The target is a calcium-binding protein from Streptomyces, possibly a single domain of it.

Target sequence: MSATDFVTLKMTHYFDLLDADGDGVLTEEDHILMGQRAAQEFNYATGSSQEQKLVDAYRSAWKKVQLPHADEEGKVRRDSFLTAIRGLFARPELFEEVSGELIDSVMSVADINGDGVIQPDEYAGFILAQSPKMSRTEIEESFLRLDRDGNGVIDKSELEQATVEYFTSSDPEAAGNWLYGRPPTAA

Starting minibinder sequence: ILFFIVFFVFPFARALEEIEDDDELEEFVDRLLERAGRRRSRDRFDYLLDYFRDAIREYRAGGHDSERDRIRLAIRLAHPFLREVFLNQ

In silico complex, binder last:
Amino acid sequence: MSATDFVTLKMTHYFDLLDADGDGVLTEEDHILMGQRAAQEFNYATGSSQEQKLVDAYRSAWKKVQLPHADEEGKVRRDSFLTAIRGLFARPELFEEVSGELIDSVMSVADINGDGVIQPDEYAGFILAQSPKMSRTEIEESFLRLDRDGNGVIDKSELEQATVEYFTSSDPEAAGNWLYGRPPTAA
Amino acid sequence: ILFFIVFFVFPFARALEEIEDDDELEEFVDRLLERAGRRRSRDRFDYLLDYFRDAIREYRAGGHDSERDRIRLAIRLAHPFLREVFLNQ
């Protein structure tokens, strides 16, 4: 399998994880919910200004990246999602604008420079904020695969490496492929 | 997307602060391509290295030193790498 084919396969799997209802589409509401769940991960109250900042950032990303590829009902199907993602990476000014807005929102509401390790329930919270359909069993299996030392935690650098591997690695054996549960099978 | 931004872009920014010379920059680019599972090719390596070198030189010459400026540089550098990984083989 070519390197781009495996990365594309992971992105189609990622679409399915984001599709909370399993109806084959992503919507603005899905992005609002992503922002709300991210705020819960940072322990901000429902209705707080910090929650609204995160929700607004996710809605802006939706509008700039996904909405141009939505149908007349505002729904983005899997193929259109992939086209939107490819367009994002093909346009540096759009990538910089969207990434900058998200980072500004995160820096305004979160302590992103912590030195600690990631406990199992912190990992679960991060994953469920993005992929609410994953079961606790799937999350536990993923944690075990990412915890290469078997010491019951994932240090921050291991999680960072896994994130790079999930989104960019063409190696089907990369540990980071397990970031969002069992990876799709190349064969 | 939030998870990707937090755990992808910020390590880029931190690594870039620690790069002191061309040898370290070459190692950084080589490691990025190897970790992505992309076989190093002369064209891909030279393109990214030249792009990173030029952007870092411009950044340092401009007197930028805020955290926001460092993160903007990291976003600029992450883009061509992600483009090479995602759109090219």

All structures and binding effects here are computed, not measured, and may be mistaken.

## Positions 5 and 82

Q: Binder I5 rests against target S99, L102 and I103, and binder L82 against target F89 and F95. What do I5W and L82F do?

A: They bring a large predicted loss, and the variant cannot be placed reliably. Either aromatic side chain may crowd its site.

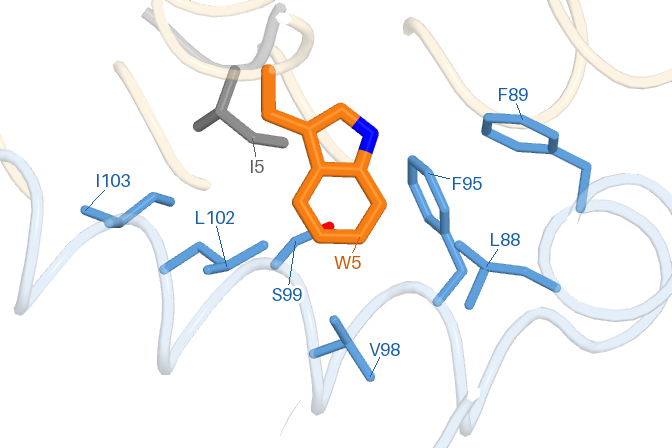
I5W near target F95, S99 and L102, with the old side chain gray, the new one orange and target residues blue. Throughout, dashed lines are the polar contacts of just the one model drawn; the description keeps to bonds found in a majority of the models.

## Positions 37, 68 and 75

Q: Binder G37 hydrogen-bonds through its backbone to target S170, R68 pairs with target D104, and I75 touches target F95, E96, S99 and I103. How do G37Q, R68S and I75L fare?

A: The variant ranks worse, with an uncertain binding position. Serine cannot keep the salt bridge, but any of the mutations could be responsible.

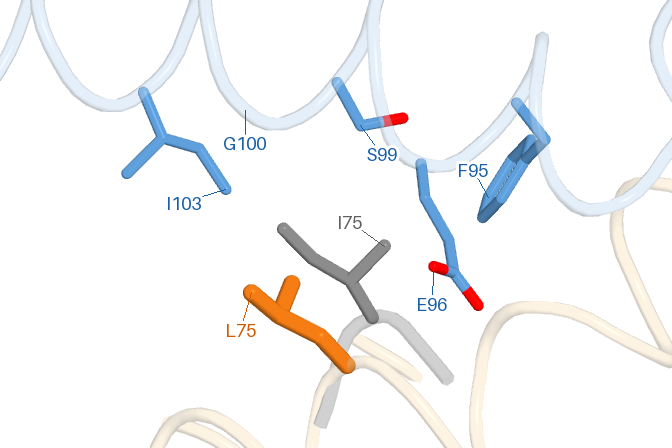
I75L by target F95, S99 and I103, overlaid on the earlier design's pose.

## Positions 3 and 38

Q: Binder F3 contacts target F126, L159, T163 and L179, while binder R38 touches target A3. What follows from F3H and R38P?

A: The ranking hardly moves, so the starting design stays. H3 meets target F126 and Y180, and P38 has no lasting contact. Histidine's ring may partly substitute for phenylalanine's.

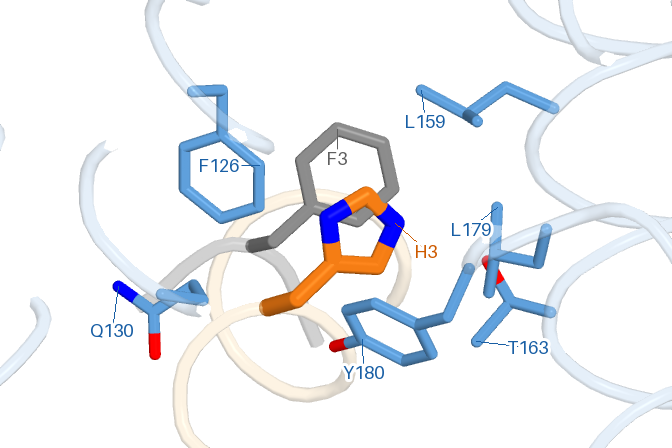
F3H with target F126, T163 and Y180.

## Position 38

Q: Binder R38 lies against target A3. What about R38I alone?

A: Predicted binding is essentially unchanged, and the mutation is not kept. I38 makes no consistent contact, suggesting that touching target A3 contributes little.

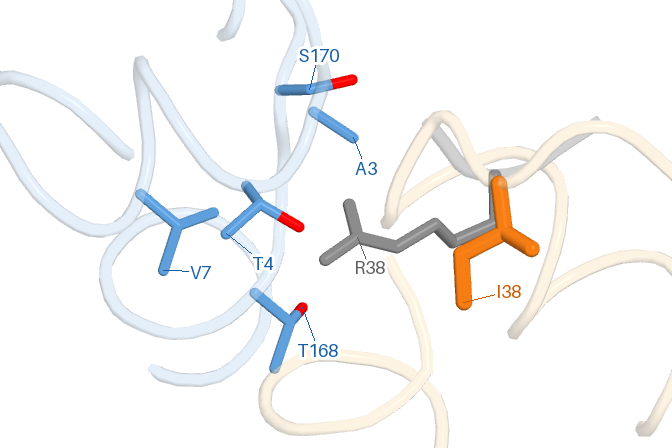
R38I near target A3 and T168.

## Positions 36, 76 and 81

Q: Binder A36 and F81 touch target T168, A36 shares a backbone hydrogen bond with target S170, and binder R76 contacts target E96. What happens with A36S, R76K and F81H?

A: By the model, this variant is far less likely to bind, and no dependable complex emerges. More polar side chains may weaken packing around target T168.

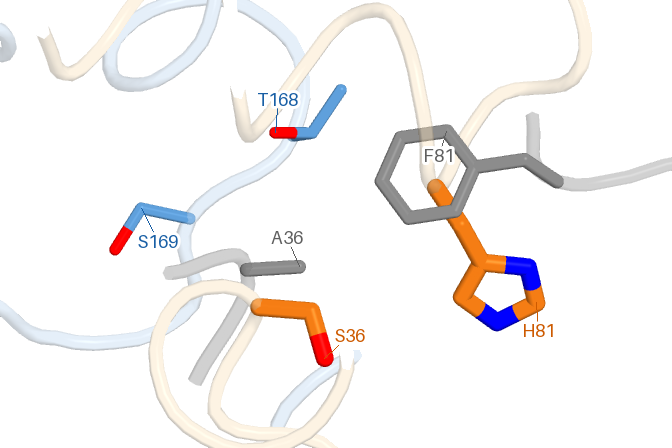
A36S and F81H by target T168 and S169, overlaid on the earlier design's pose.

## Position 88

Q: Binder N88, in the final loop, grazes target T4. Does N88S matter?

A: It ranks about level and is set aside. Serine also just brushes target T4, so this edge position probably contributes little.

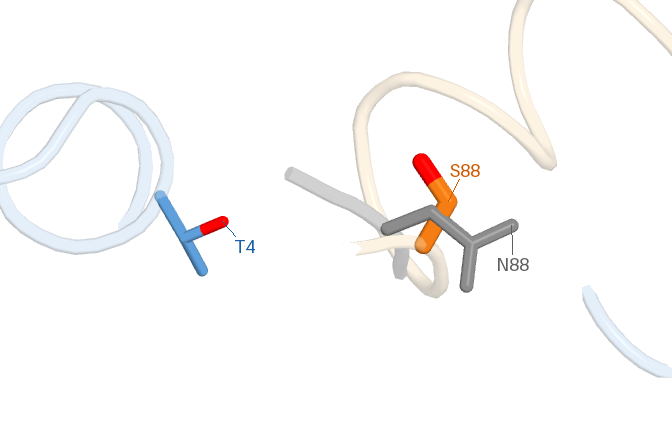
N88S beside target T4.

## Position 4

Q: Binder F4, in the first helix, leans on target F167. How does F4L compare?

A: There is no real predicted change, and F4 stays. Leucine still reaches target F167, though binder L2 and I5 lose some packing. A nonpolar side chain seems sufficient here.

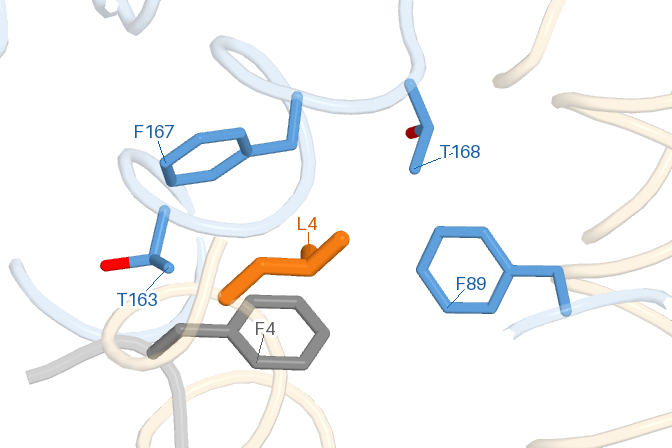
F4L with target T163 and F167.

## Positions 8, 76 and 88

Q: Binder F8 touches target V164, R76 touches target E96, and N88 skims target T4. What do F8W, R76K and N88H bring?

A: A predicted loss follows, with the binder's placement in doubt. Tryptophan may be too bulky, although R76K also appears in an earlier losing variant.

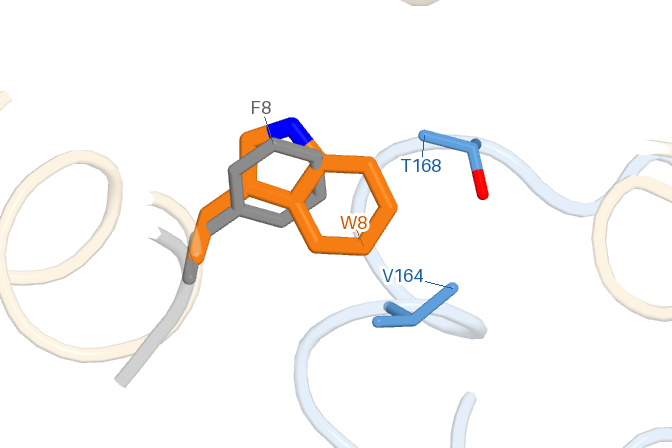
F8W near target V164 and T168.

## Positions 5, 7 and 86

Q: Binder I5 meets target S99, L102 and I103; binder F7 meets target L159, E160 and T163; binder F86 meets target V7, M11, I85 and F89. What about I5Y, F7L and F86H?

A: The variant ranks far worse and has no trustworthy pose. Both variants with an aromatic at binder position 5 lose heavily, hinting at limited room, but neither isolates it.

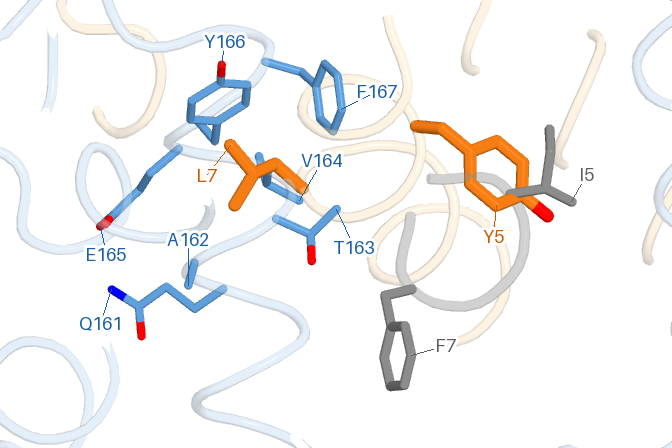
I5Y and F7L with target T163, V164 and F167, overlaid on the earlier design's pose.

## Position 35

Q: Binder R35, in the second helix, only brushes target Q161, E165 and S169. What does R35L do?

A: It gives a predicted gain and becomes the best design so far. L35 settles against target Q161, V164 and E165. A compact side chain probably fits this helical surface better than long, flexible arginine.

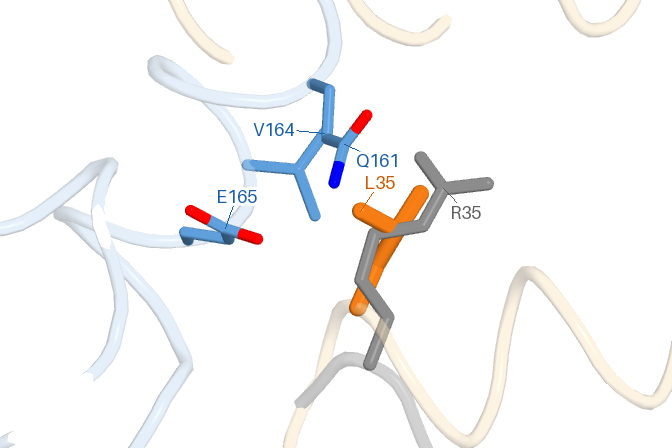
R35L beside target Q161, V164 and E165.

## Positions 35 and 86

Q: Binder L35 contacts target Q161, V164 and E165. Binder F86 now touches target F89 and makes a backbone hydrogen bond to target R86. How do L35H and F86Y fare?

A: The model finds this variant more likely to bind, and both mutations carry forward. H35 hydrogen-bonds to target Q161. Y86 nestles against target V7, M11 and F89 and hydrogen-bonds to the backbone of target F167. Either ring may help by combining packing with a polar bond.

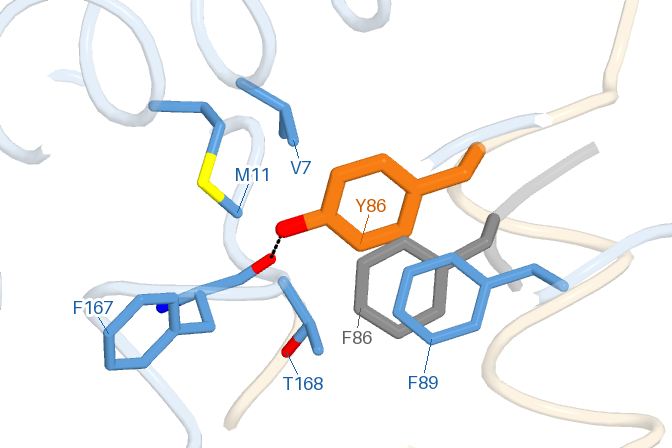
F86Y among target V7, M11, F89 and F167.

## Positions 9, 67 and 75

Q: Binder V9 touches target I103, E67 touches target M107, and I75 lies on target F95, E96, S99 and I103. What results from V9A, E67D and I75P?

A: The predicted loss is large. A9 scarcely reaches target I103, D67 hydrogen-bonds to the backbone of target D115 and G116, and P75 loses target E96. Proline may also strain the binder's fourth helix, since it lacks a backbone NH.

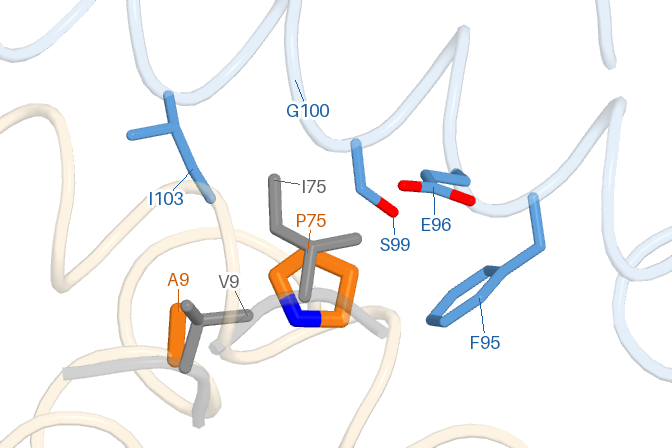
I75P and V9A near target F95, S99 and I103.

## Position 82

Q: Binder L82 sits against target F89 and F95. What is the effect of L82Y?

A: It ranks far worse, leaving the binding position unresolved. This mutation alone suffices, and with the earlier L82F variant it suggests too little room for an aromatic ring.

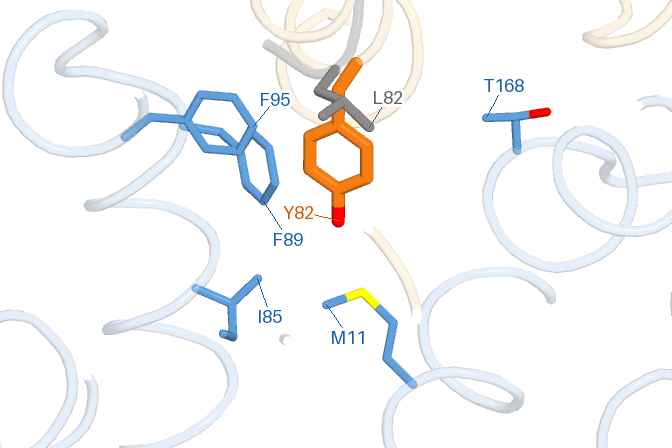
L82Y near target F89 and F95.

## Position 67

Q: Binder E67 rests on target M107. What does E67D do by itself?

A: The variant is less likely to bind, by the model. D67 only skims target M107 and N113. The charge is unchanged, so glutamate's extra reach probably matters.

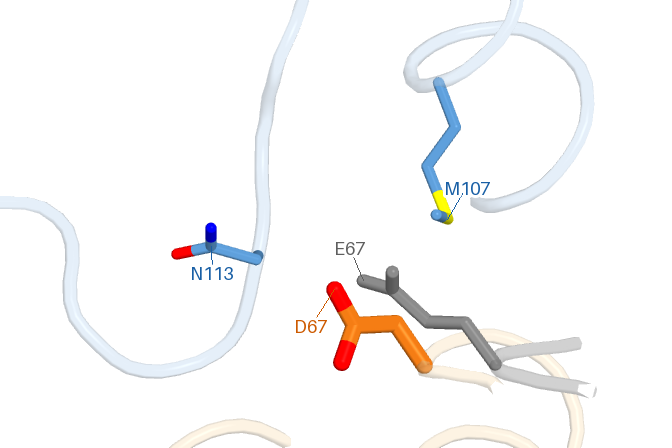
E67D with target M107 and N113.

## Positions 2, 8 and 11

Q: Binder L2 contacts target Y58, L102 and V106, F8 contacts target V164 and T168, and P11 grazes target E160. What about L2F, F8L and P11M?

A: Together they rank better, forming the best design so far. F2 fits against target H31, A61, V65 and L102, M11 reaches target V164, and L8 has no persistent contact. Fuller packing or removing proline from the binder's first helix could explain the gain.

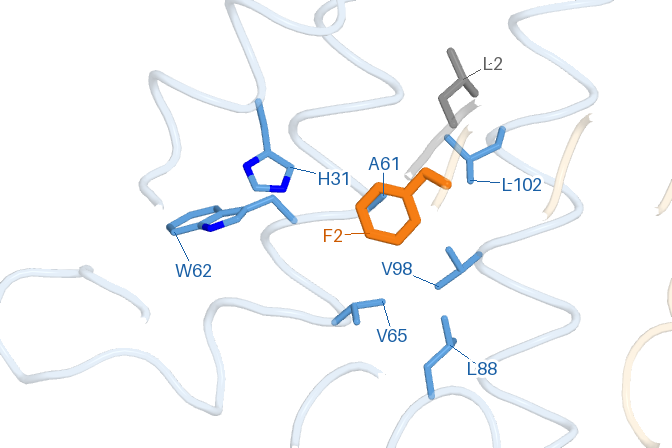
L2F among target H31, A61, V65 and L102.

## Positions 1, 2 and 38

Q: Binder I1 touches target I85, F89 and F167, with a backbone hydrogen bond to target Y14. Binder F2 meets target H31, A61, V65 and L102, and R38 now hydrogen-bonds to the backbone of target T168. How do I1L, F2N and R38I compare?

A: They produce a predicted loss. L1 loses target F89, N2 touches only target Y58 and L102, and I38 loses the hydrogen bond. Polar asparagine in a largely nonpolar pocket is a plausible cause, though not isolated.

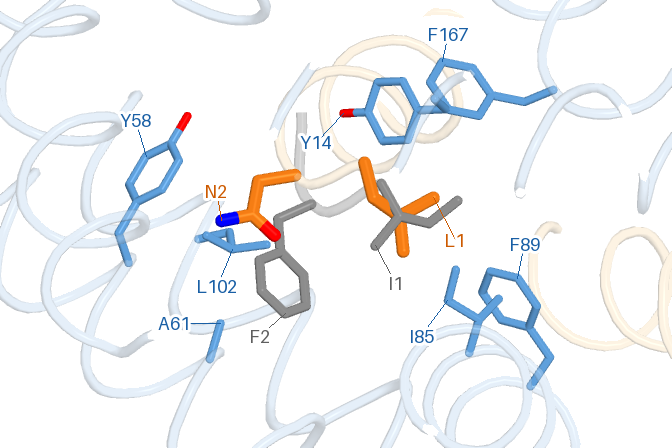
F2N and I1L with target Y58, F89, L102 and F167.

## Position 86

Q: Binder Y86 contacts target V7, M11, I85 and F89 and hydrogen-bonds to the backbone of target F167. What does Y86L change?

A: It ranks worse and is dropped. L86 touches just target F89 and T168, so the missing ring and hydroxyl probably account for the loss.

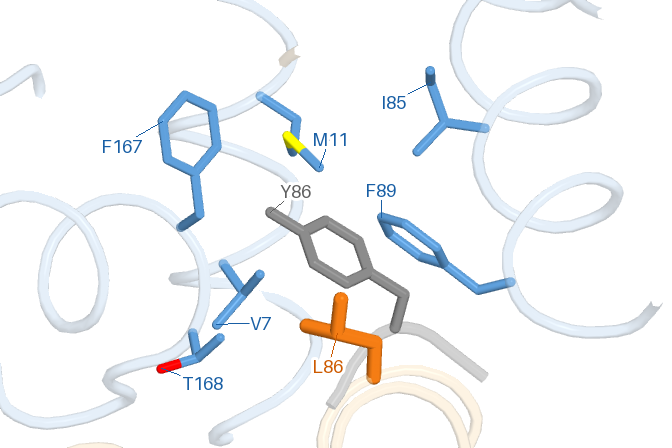
Y86L near target M11, F89 and F167.

## What this target wants

The best design overall carries L2F, F8L, P11M, R35H and F86Y. It ranks far better than the start and has a confidently predicted interface.

Final sequence: IFFFIVFLVFMFARALEEIEDDDELEEFVDRLLEHAGRRRSRDRFDYLLDYFRDAIREYRAGGHDSERDRIRLAIRLAHPFLREVYLNQ

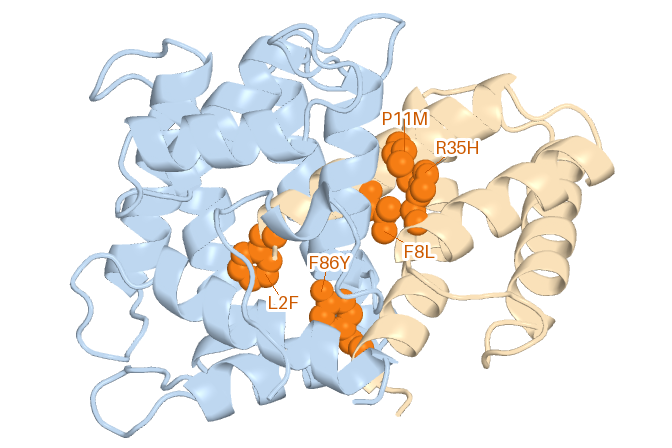
The final complex, with the target pale blue, the binder pale orange and side chains that differ from the start as orange spheres.

The predictions favor a mostly nonpolar interface carried by the binder's first and fourth helices. The clearest preferences are leucine at binder 82 against target F89 and F95, tyrosine at binder 86 reaching the backbone of target F167, and glutamate at binder 67 on target M107. At binder 35, they favor leucine or histidine over arginine beside target Q161.

Combined mutations give weaker support for binder F2 near target V65 and L102, M11 on target V164, I5 and I75 around target F95 and S99, and R68 paired with target D104. Binder positions 3, 4 and 88 appear more tolerant.

The predictions argue against tyrosine at binder 82 and against shortening 67 or 86. More tentatively, they disfavor aromatics at binder 5, phenylalanine at 82, asparagine at 2, proline at 75 and added polarity at 36 and 81.